# Mutations in a minibinder against an archaeal adenylate kinase

Target, archaeal adenylate kinase: MKVFIVTGSVCTGKTTLAKLIAKKHHAIYINVNELIKEYKLYSNYDKKFKSYIVDSKKLNKFLIRLIKNSRNNLVLDSHLTHYLPSKYVDLCYVTKCELKELKKRLMKRRYSKEKVRENLDAEILDVCLVEALENKHKVKVIDTTKGINL

Starting minibinder, 73 residues: MKKKYEELIYLAEELFKEVKPGSDAWKELSAIYKEVLENVDKGDKEVYKRLRQDLFDFIANLRGVPPGMRDLS

This is the structural model for those sequences.
């Protein structure tokens, strides 16, 4: 049984890539951001950013249990999946997108100005890639600016 | 490397809109920004990584939460 994670800043093409990986590896696609909302895997709500502050310990505990109970390959999709300990993950995909294109994608969402800014900052700072490497994941970087070819 | 430094320049310039001129935060950001400008044409990778971390830490302190820890969906 294999576990794939797809991380990257919001709007960098994670879901499109995750679904392609799921098809390729006969894996179950898991939308982790939906699980966070459904199972309340957050610590607080930030009114300025109109977003929840995710509790990474709660999230990891939930995802580790999901992985341990699975007989099927899994693809976990969220900009927060790279906080999983690397021993539970066979391959970590990090999606990236050039800033000009990313800004276009973000501006099409119904996000607050602050939320758009924070997402752009996260991509500039390379947060998902830096943190995935710090957590010792085996990483494959996918640039989605012009689409995805696997 | 020059493109990555230019992205840090853009980030810092946007952050100046969030800080009060003359404040301690403004002085800290000004120091980071000056160092980014001094290195944009030199392209040093290790200096870039330190400056990137300095801006990450600055934003975490300014906004109260590290970049990327919100559910942004």
């Amino acid at each position: 049984m294999k576990v794939f994670i797809v991380t990257g800043s919001v709007c960098t093409g994670k879901t499109t890539l995750a679904k392609l990986i799921a098809k390729k590896h006969h894996a179950i696609y898991i939308n982790v951001n939906e699980l966070i909302k459904e199972y309340k895997l957050y610590s607080n709500y930030d009114k300025k950013f109109k977003s929840y502050i995710v509790d990474s310990k709660k999230l990891n505990k939930f995802l580790i249990r999901l992985i341990k109970n699975s007989r099927n390959n899994l693809v976990l999709d969220s900009h927060l999946t790279h906080y999983l300990p690397s021993k539970y993950v066979d391959l970590c995909y990090v999606t990236k997108c050039e800033l000009k294109e990313l800004k276009k994608r973000l501006m099409k969402r119904r996000y607050s100005k602050e939320k758009v800014r924070e997402n752009l900052d996260a991509e500039i700072l390379d947060v998902c890639l830096v943190e995935a490497l710090e957590n010792k994941h085996k990483v494959k970087v996918i640039d989605t600016t012009k689409g995805i070819n696997l | 490397m020059k493109k990555k430094y230019e992205e840090l320049i853009y980030l810092a310039e946007e952050l100046f809109k969030e800080v009060k001129p003359g404040s301690d935060a403004w002085k800290e950001l000004s120091a980071i920004y000056k160092e980014v400008l001094e290195n944009v044409d030199k392209g040093d990778k290790e200096v870039y990584k330190r400056l990137r971390q300095d801006l990450f830490d600055f934003i975490a302190n300014l906004r109260g939460v590290p970049p990327g820890m919100r559910d942004l969906s």

The site has two parts. Binder helices 1 and 3 cover a hydrophobic patch formed by target Ile124, Leu125 and Val127, bordered by charged Arg117, Glu118 and Asp121. The binder's C-terminal loop pairs with the backbone of a target strand at Tyr52 and Val54 and reaches target Asp46 and His79.

All structures and binding outcomes here come from computational prediction, not from experiment. Mutations are in the binder, and each design is compared with its parent, the best design up to that point.

## P67L

Pro67, in the binder loop, rests against target Leu125. With leucine in its place, predicted affinity increases greatly. Leu67 contacts target Glu118, Asp121 and Val127, while binder Arg52 and Leu55 gain contacts with target Leu125. The longer, less constrained residue probably fills this space better and lets helix 3 settle. This design becomes the parent.

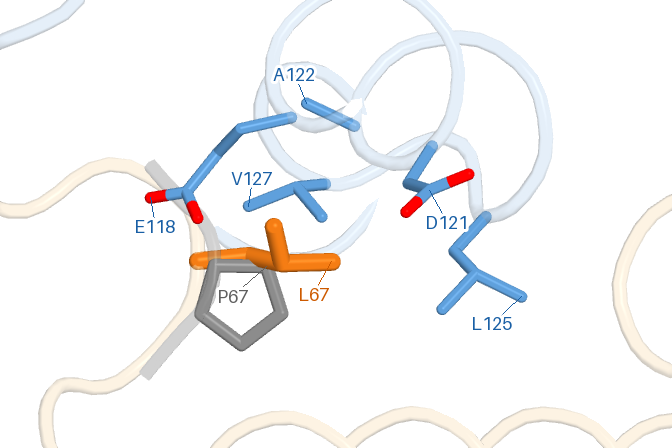
P67L with target Glu118, Asp121, Leu125 and Val127; the old side chain is gray, the new one orange and target residues blue. The close-ups each come from a single predicted structure, whose polar contacts are dashed; the text follows the consensus of the predictions, so the two can differ.

## E18K and V65A

Glu18 in helix 1 only grazes target Arg117, and Val65 in the loop lies against target Ile53. The double mutant is predicted to bind much more weakly. Lys18 forms a salt bridge with target Glu114, but Ala65 makes no lasting contact. Lost hydrophobic packing may outweigh the new charge pair, although neither mutation is tested alone.

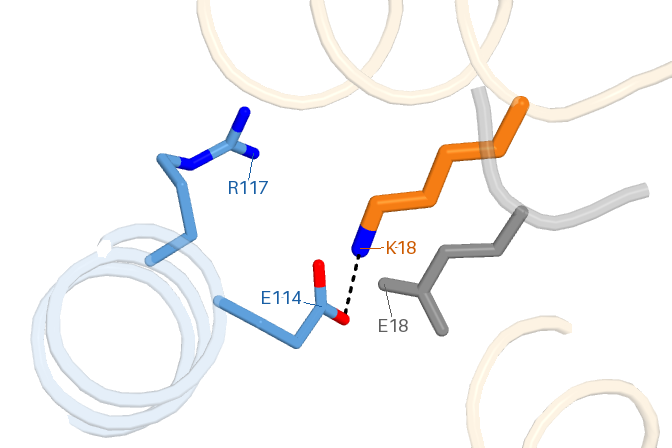
E18K beside target Glu114 and Arg117.

## E7D and L72N

Glu7 in helix 1 contacts target Leu99, and Leu72 in the loop lies on target Lys115, Glu118 and Asn119. The calculation favors the pair, and both are carried forward. Asp7 hardly reaches the target, whereas Asn72 hydrogen-bonds to target Ser51 and Glu118 and has a backbone hydrogen bond with Asn119. An amide plausibly suits these polar surroundings better than leucine.

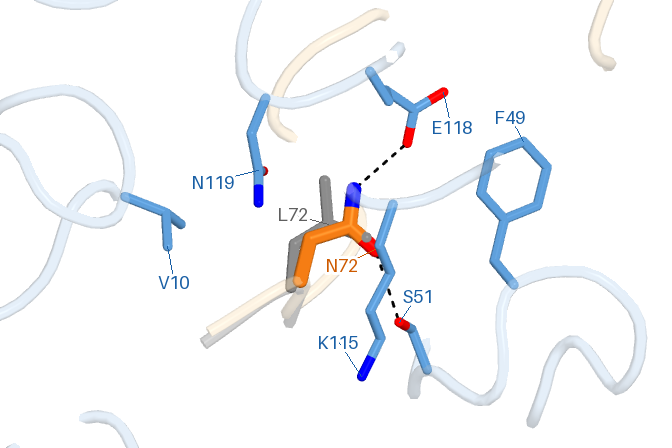
L72N among target Ser51, Lys115, Glu118 and Asn119.

## Y10F, R52E, I59E and M69L

Binder Tyr10 contacts target Ile124, Arg52 hydrogen-bonds to the backbone of target Leu125, and Ile59 skims target Asp121 and Leu125. Binder Met69 pairs with the backbone of target Val54 and lies against Leu80 and Tyr83. Predicted binding is far weaker, and the parent is kept. The model cannot place this binder reliably, so its contacts are unknown. The new carboxylates may be repelled by target Asp121 and Asp126.

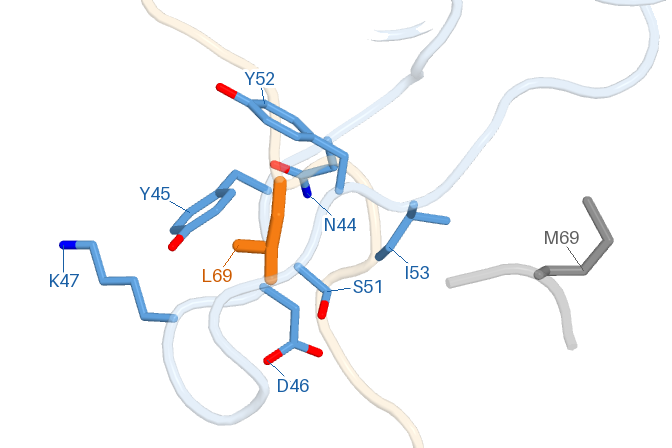
M69L, laid onto the parent's pose, near target Asp46, Ser51, Tyr52 and Ile53.

## E18D and L67W

Binder Glu18 lies just within reach of target Arg117, and Leu67 sits among target Glu118, Asp121, Ala122 and Val127. These mutations are strongly disfavored by the calculation, even though Asp18 forms a salt bridge with target Arg117 and Trp67 adds target Leu125 to leucine's contacts. Binder Leu55, Gly68 and Met69 lose contacts, suggesting that the bulky indole displaces its neighbors.

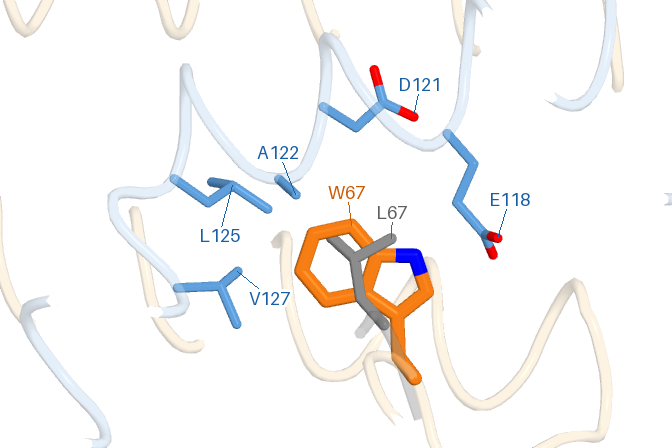
L67W with target Glu118, Asp121, Ala122, Leu125 and Val127.

## L8F, V65P, R70K and N72D

Binder Leu8 brushes target Leu125, and Val65 contacts target Ile53. Arg70 forms salt bridges with target Asp46 and Glu118, while Asn72 hydrogen-bonds to target Ser51 and Glu118. Predicted affinity decreases sharply. Phe8 reaches target Ile124, but Pro65 leaves target Ile53, Lys70 loses the bridge to target Asp46, and Asp72 moves toward target Asn33. A disturbed loop is the likely cause, with no single mutation to blame.

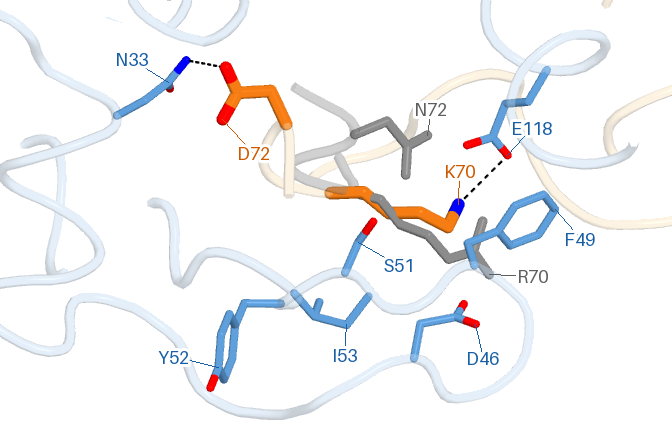
R70K and N72D with target Asn33, Asp46, Phe49, Ser51 and Glu118.

## D7H and N72L

Binder Asp7 scarcely meets target Leu99 and Ile124, whereas Asn72 hydrogen-bonds to target Ser51 and Glu118. Together the mutations are expected to reduce affinity. His7 contacts target Leu99, and Leu72 returns to its earlier packing without the hydrogen bonds. Their loss may explain the decline, though His7 could contribute.

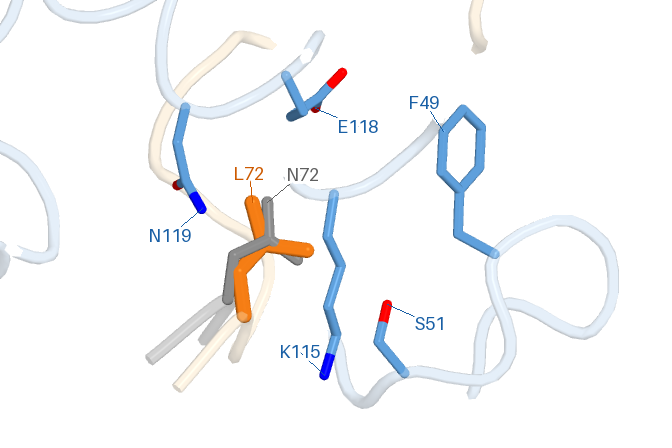
N72L near target Ser51, Lys115, Glu118 and Asn119.

## R52K

Arg52 in helix 3 lies against target Leu125 and Val130 and hydrogen-bonds to the Leu125 backbone. Predicted binding is weaker with lysine. Lys52 gains a salt bridge to target Asp126 but gives up the hydrogen bond and the Val130 contact. Arginine's reach and guanidinium group therefore seem to matter beyond its charge.

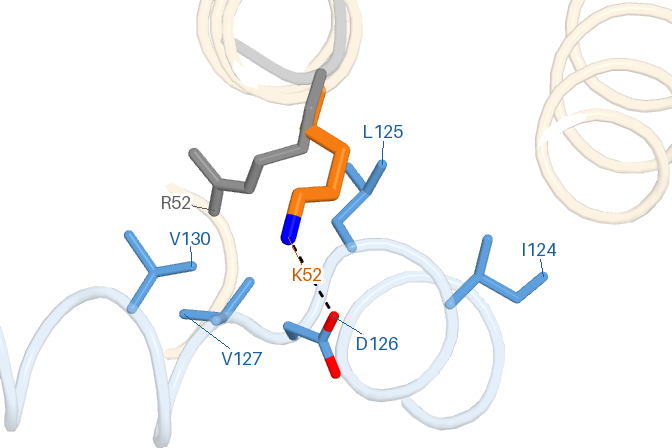
R52K with target Leu125, Asp126 and Val130.

## D7E, P21K, E28L and D71L

Binder Asp7 grazes target Leu99 and Ile124, while Pro21 and Glu28 have no stable target contact. Asp71 in the loop makes backbone hydrogen bonds with target Ser51 and Tyr52. This design is predicted to bind more tightly and becomes the parent, with all four mutations.

Leu71 keeps the pairing with target Tyr52 and adds packing against target Asn33, Ile36 and Lys37. Glu7 regains target Leu99, Lys21 and Leu28 stay out of contact, and binder Asn72 shifts to target Tyr111. The new packing at position 71 is a plausible, but not isolated, source of the gain.

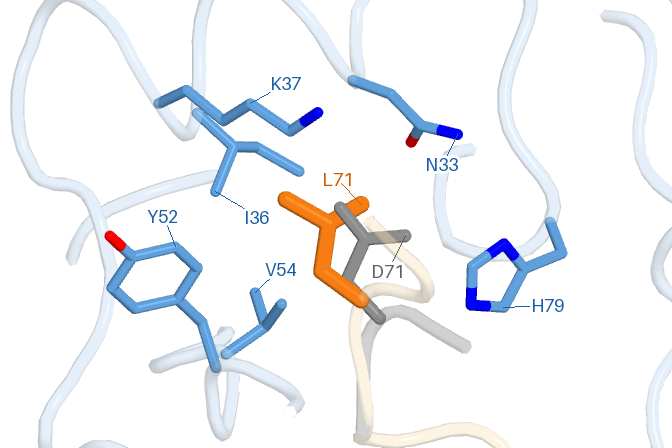
D71L with target Asn33, Ile36, Lys37 and Tyr52.

## L55K

Leu55 in helix 3 rests on target Leu125. Lysine here causes a large decrease in predicted affinity. Lys55 still touches that leucine, but binder Arg52 loses its hydrogen bond to the target backbone. Placing an unpaired charge against the hydrophobic patch is probably costly.

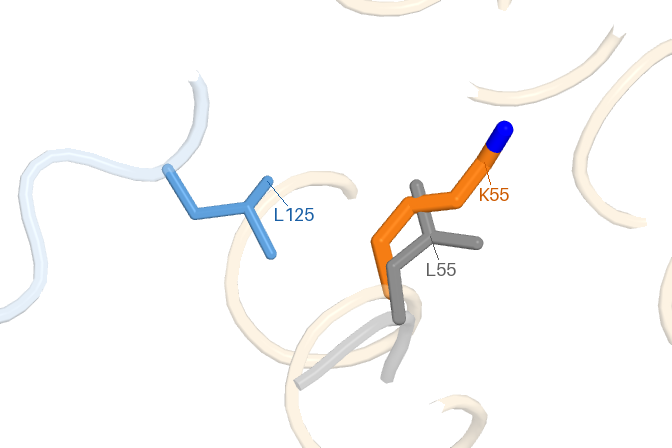
L55K beside target Leu125.

## R63M

Arg63 in helix 3 contacts target Phe49 and forms salt bridges with target Glu118 and Asp121. Methionine is disfavored by the calculation. Met63 merely lies against target Glu118, so the loss of charge pairing is the likely reason.

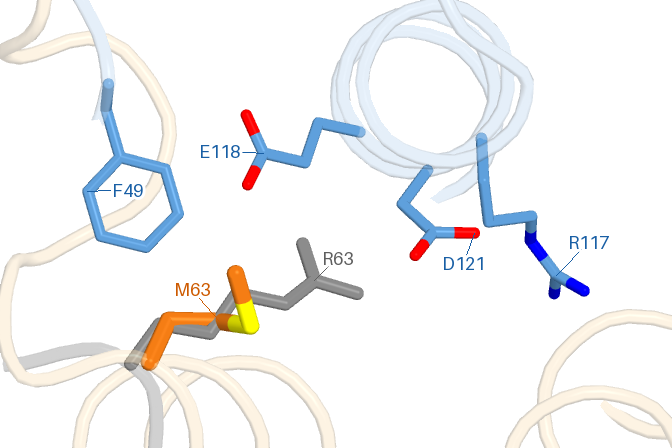
R63M with target Phe49, Arg117, Glu118 and Asp121.

## E7D, E14L, R52Y and N72L

Binder Glu7 contacts target Leu99, and Glu14 forms a salt bridge with target Arg117. Arg52 engages target Leu125 and Val130, and Asn72 touches target Tyr111. The design is predicted to bind far more weakly. Binder Tyr52 preserves arginine's contacts, but Leu14 cannot keep the salt bridge, Asp7 leaves target Leu99, and Leu72 moves to target Val10 and Lys115. Binder Lys4 also loses its bridge to target Asp126, so broken charge pairs may contribute.

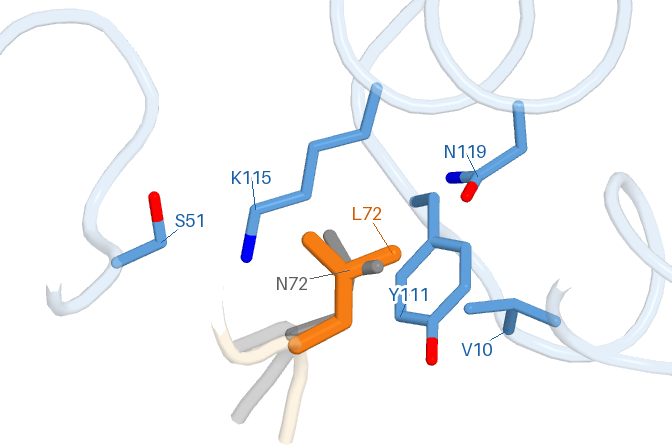
N72L near target Val10, Tyr111 and Lys115.

## G68S

Gly68 in the loop makes a backbone hydrogen bond with target His79. Predicted affinity decreases with serine, although Ser68 keeps that bond and adds others to target Tyr83 and Glu131. Binder Leu55 loses its contact with target Leu125, but the local contacts do not explain the result.

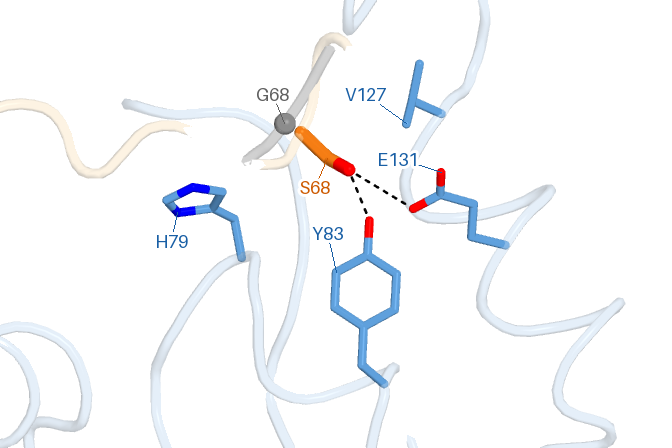
G68S with target His79, Tyr83, Val127 and Glu131.

## A25D, Q53K, N61D and L67P

Binder Ala25, Gln53 and Asn61 make no lasting target contact, whereas Leu67 touches target Glu118, Asp121 and Val127. This combination is expected to reduce affinity. The three helix positions stay out of contact, Pro67 falls back onto target Leu125, and binder Arg52 loses its hydrogen bond. This undoes changes seen with P67L, making proline the likeliest cause.

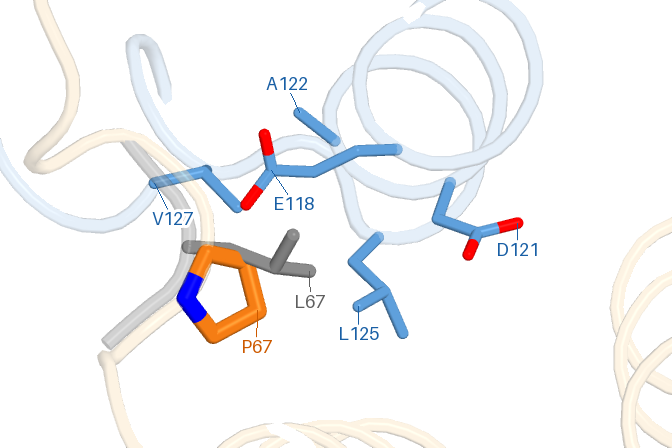
L67P among target Glu118, Asp121, Leu125 and Val127.

## I59T and R70S

Binder Ile59 lightly touches target Asp121 and Leu125. Arg70 bridges target Asp46 and Glu118 and lies along Phe49 and Ser51. Predicted binding becomes much weaker. Thr59 remains marginal, and Ser70 retains only the backbone hydrogen bond with target His79. Removing the long cation from between two acidic residues probably accounts for much of the loss.

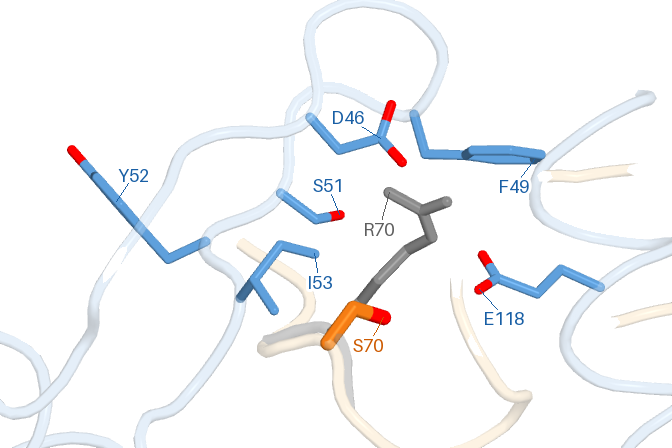
R70S with target Asp46, Phe49, Ser51 and Glu118.

## N72Y

In the parent, Asn72 contacts target Tyr111. Tyrosine leaves predicted affinity essentially unchanged, and asparagine is retained. Tyr72 lies against target Ser51 and Lys115 and hydrogen-bonds to Glu118. The end of the loop appears able to trade one set of contacts for another.

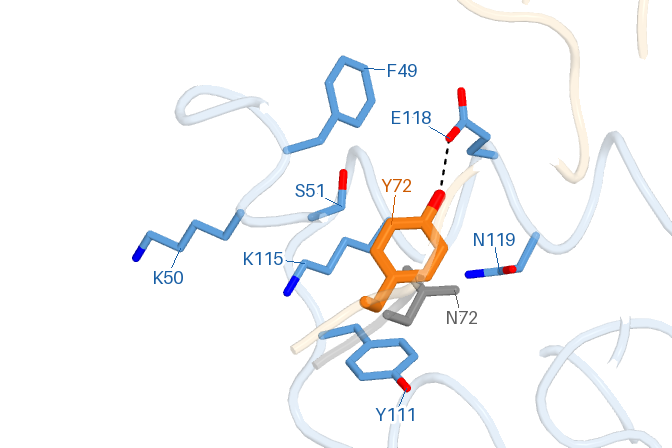
N72Y near target Ser51, Tyr111, Lys115 and Glu118.

## L67S

Binder Leu67 occupies the space between target Glu118, Asp121 and Val127. The calculation strongly disfavors serine. Ser67 touches only target Glu118, and binder Arg63 and Gly68 lose polar contacts with the target. A small polar residue presumably underfills the space and loosens the surrounding interface.

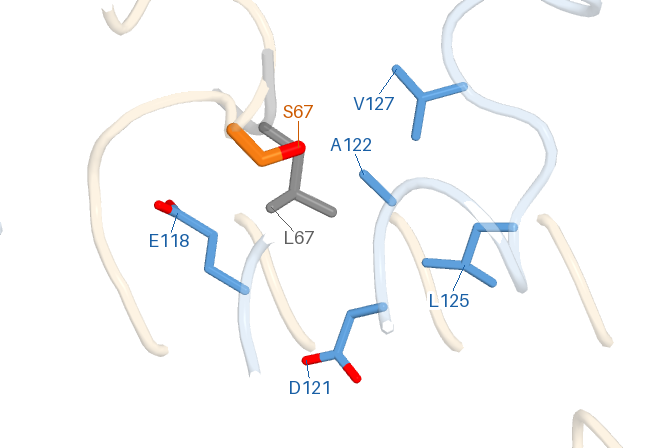
L67S with target Glu118, Asp121 and Val127.

## L11I, L67M, R70H and N72D

Leu11 in helix 1 contacts target Asp121, Ile124 and Leu125. In the loop, Leu67 reaches target Glu118, Asp121 and Val127, Arg70 bridges target Asp46 and Glu118, and Asn72 touches target Tyr111. Predicted affinity decreases greatly. Ile11 keeps its contacts and Asp72 pairs with target Lys115, but Met67 leaves target Val127, and His70 replaces the salt bridges with a hydrogen bond to target Asp46. The changes at 67 and 70 are plausible causes.

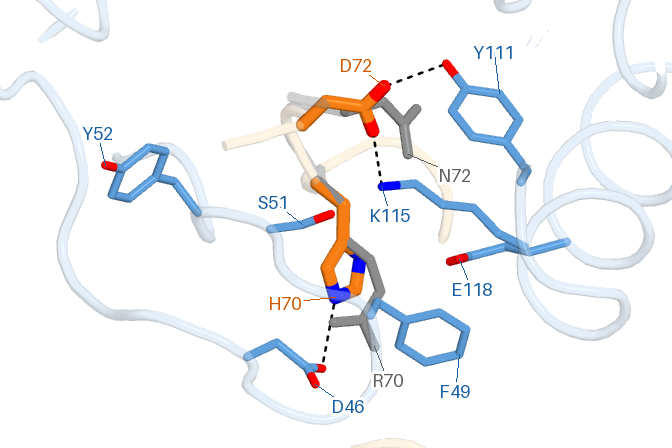
R70H and N72D with target Asp46, Tyr111, Lys115 and Glu118.

## E18W and I59Q

Binder Glu18 grazes target Arg117, and Ile59 skims target Asp121 and Leu125. Much weaker binding is predicted for the pair. Trp18 and Gln59 also hardly touch the target, so direct contacts explain little. Binder Leu55 loses target Leu125, hinting that a polar residue at 59 unsettles helix 3.

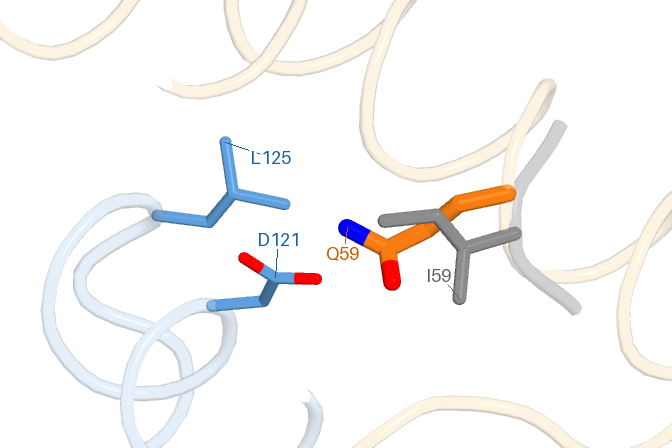
I59Q beside target Asp121 and Leu125.

## Final design: P21K, E28L, P67L, D71L and L72N

The best design is the one obtained with D7E, P21K, E28L and D71L. It inherits P67L and L72N, restores the original Glu7, and is predicted to bind far more tightly than the starting minibinder, with a confidently modelled interface.

Final sequence: MKKKYEELIYLAEELFKEVKKGSDAWKLLSAIYKEVLENVDKGDKEVYKRLRQDLFDFIANLRGVPLGMRLNS

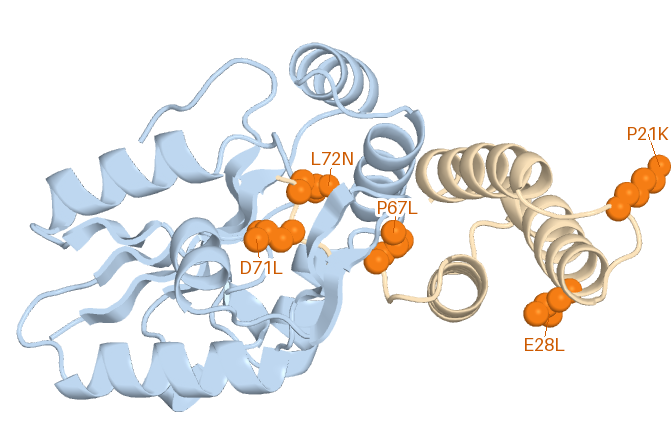
The final complex, with the target pale blue, the binder pale orange and side chains that differ from the start as orange spheres.

## What the predictions favor

On the binder helices, the predictions favor hydrophobic cover for target Ile124, Leu125 and Val127, supplied by binder Tyr10, Leu11, Leu55 and Phe56. Polar contacts surround it: Arg52 to the backbone of target Leu125, Arg63 to target Glu118 and Asp121, and Glu14 to target Arg117.

In the loop, the clearest preference is for leucine at 67, a medium-sized hydrophobic residue, and glycine is preferred to serine at 68. Designs with several mutations also point to valine at 65, arginine at 70 between target Asp46 and Glu118, and leucine at 71 against target Ile36. Positions 69 and 71 pair with the target strand through their backbones, and position 72 accepts asparagine or tyrosine.

The predictions argue against lysine at 52 or 55, loss of the charge at 63, and serine or proline at 67. Less directly, they disfavor tryptophan at 67, polar residues at 59 and shorter side chains at 70. An added salt bridge or hydrogen bond is generally not favored when it costs packing around target Leu125.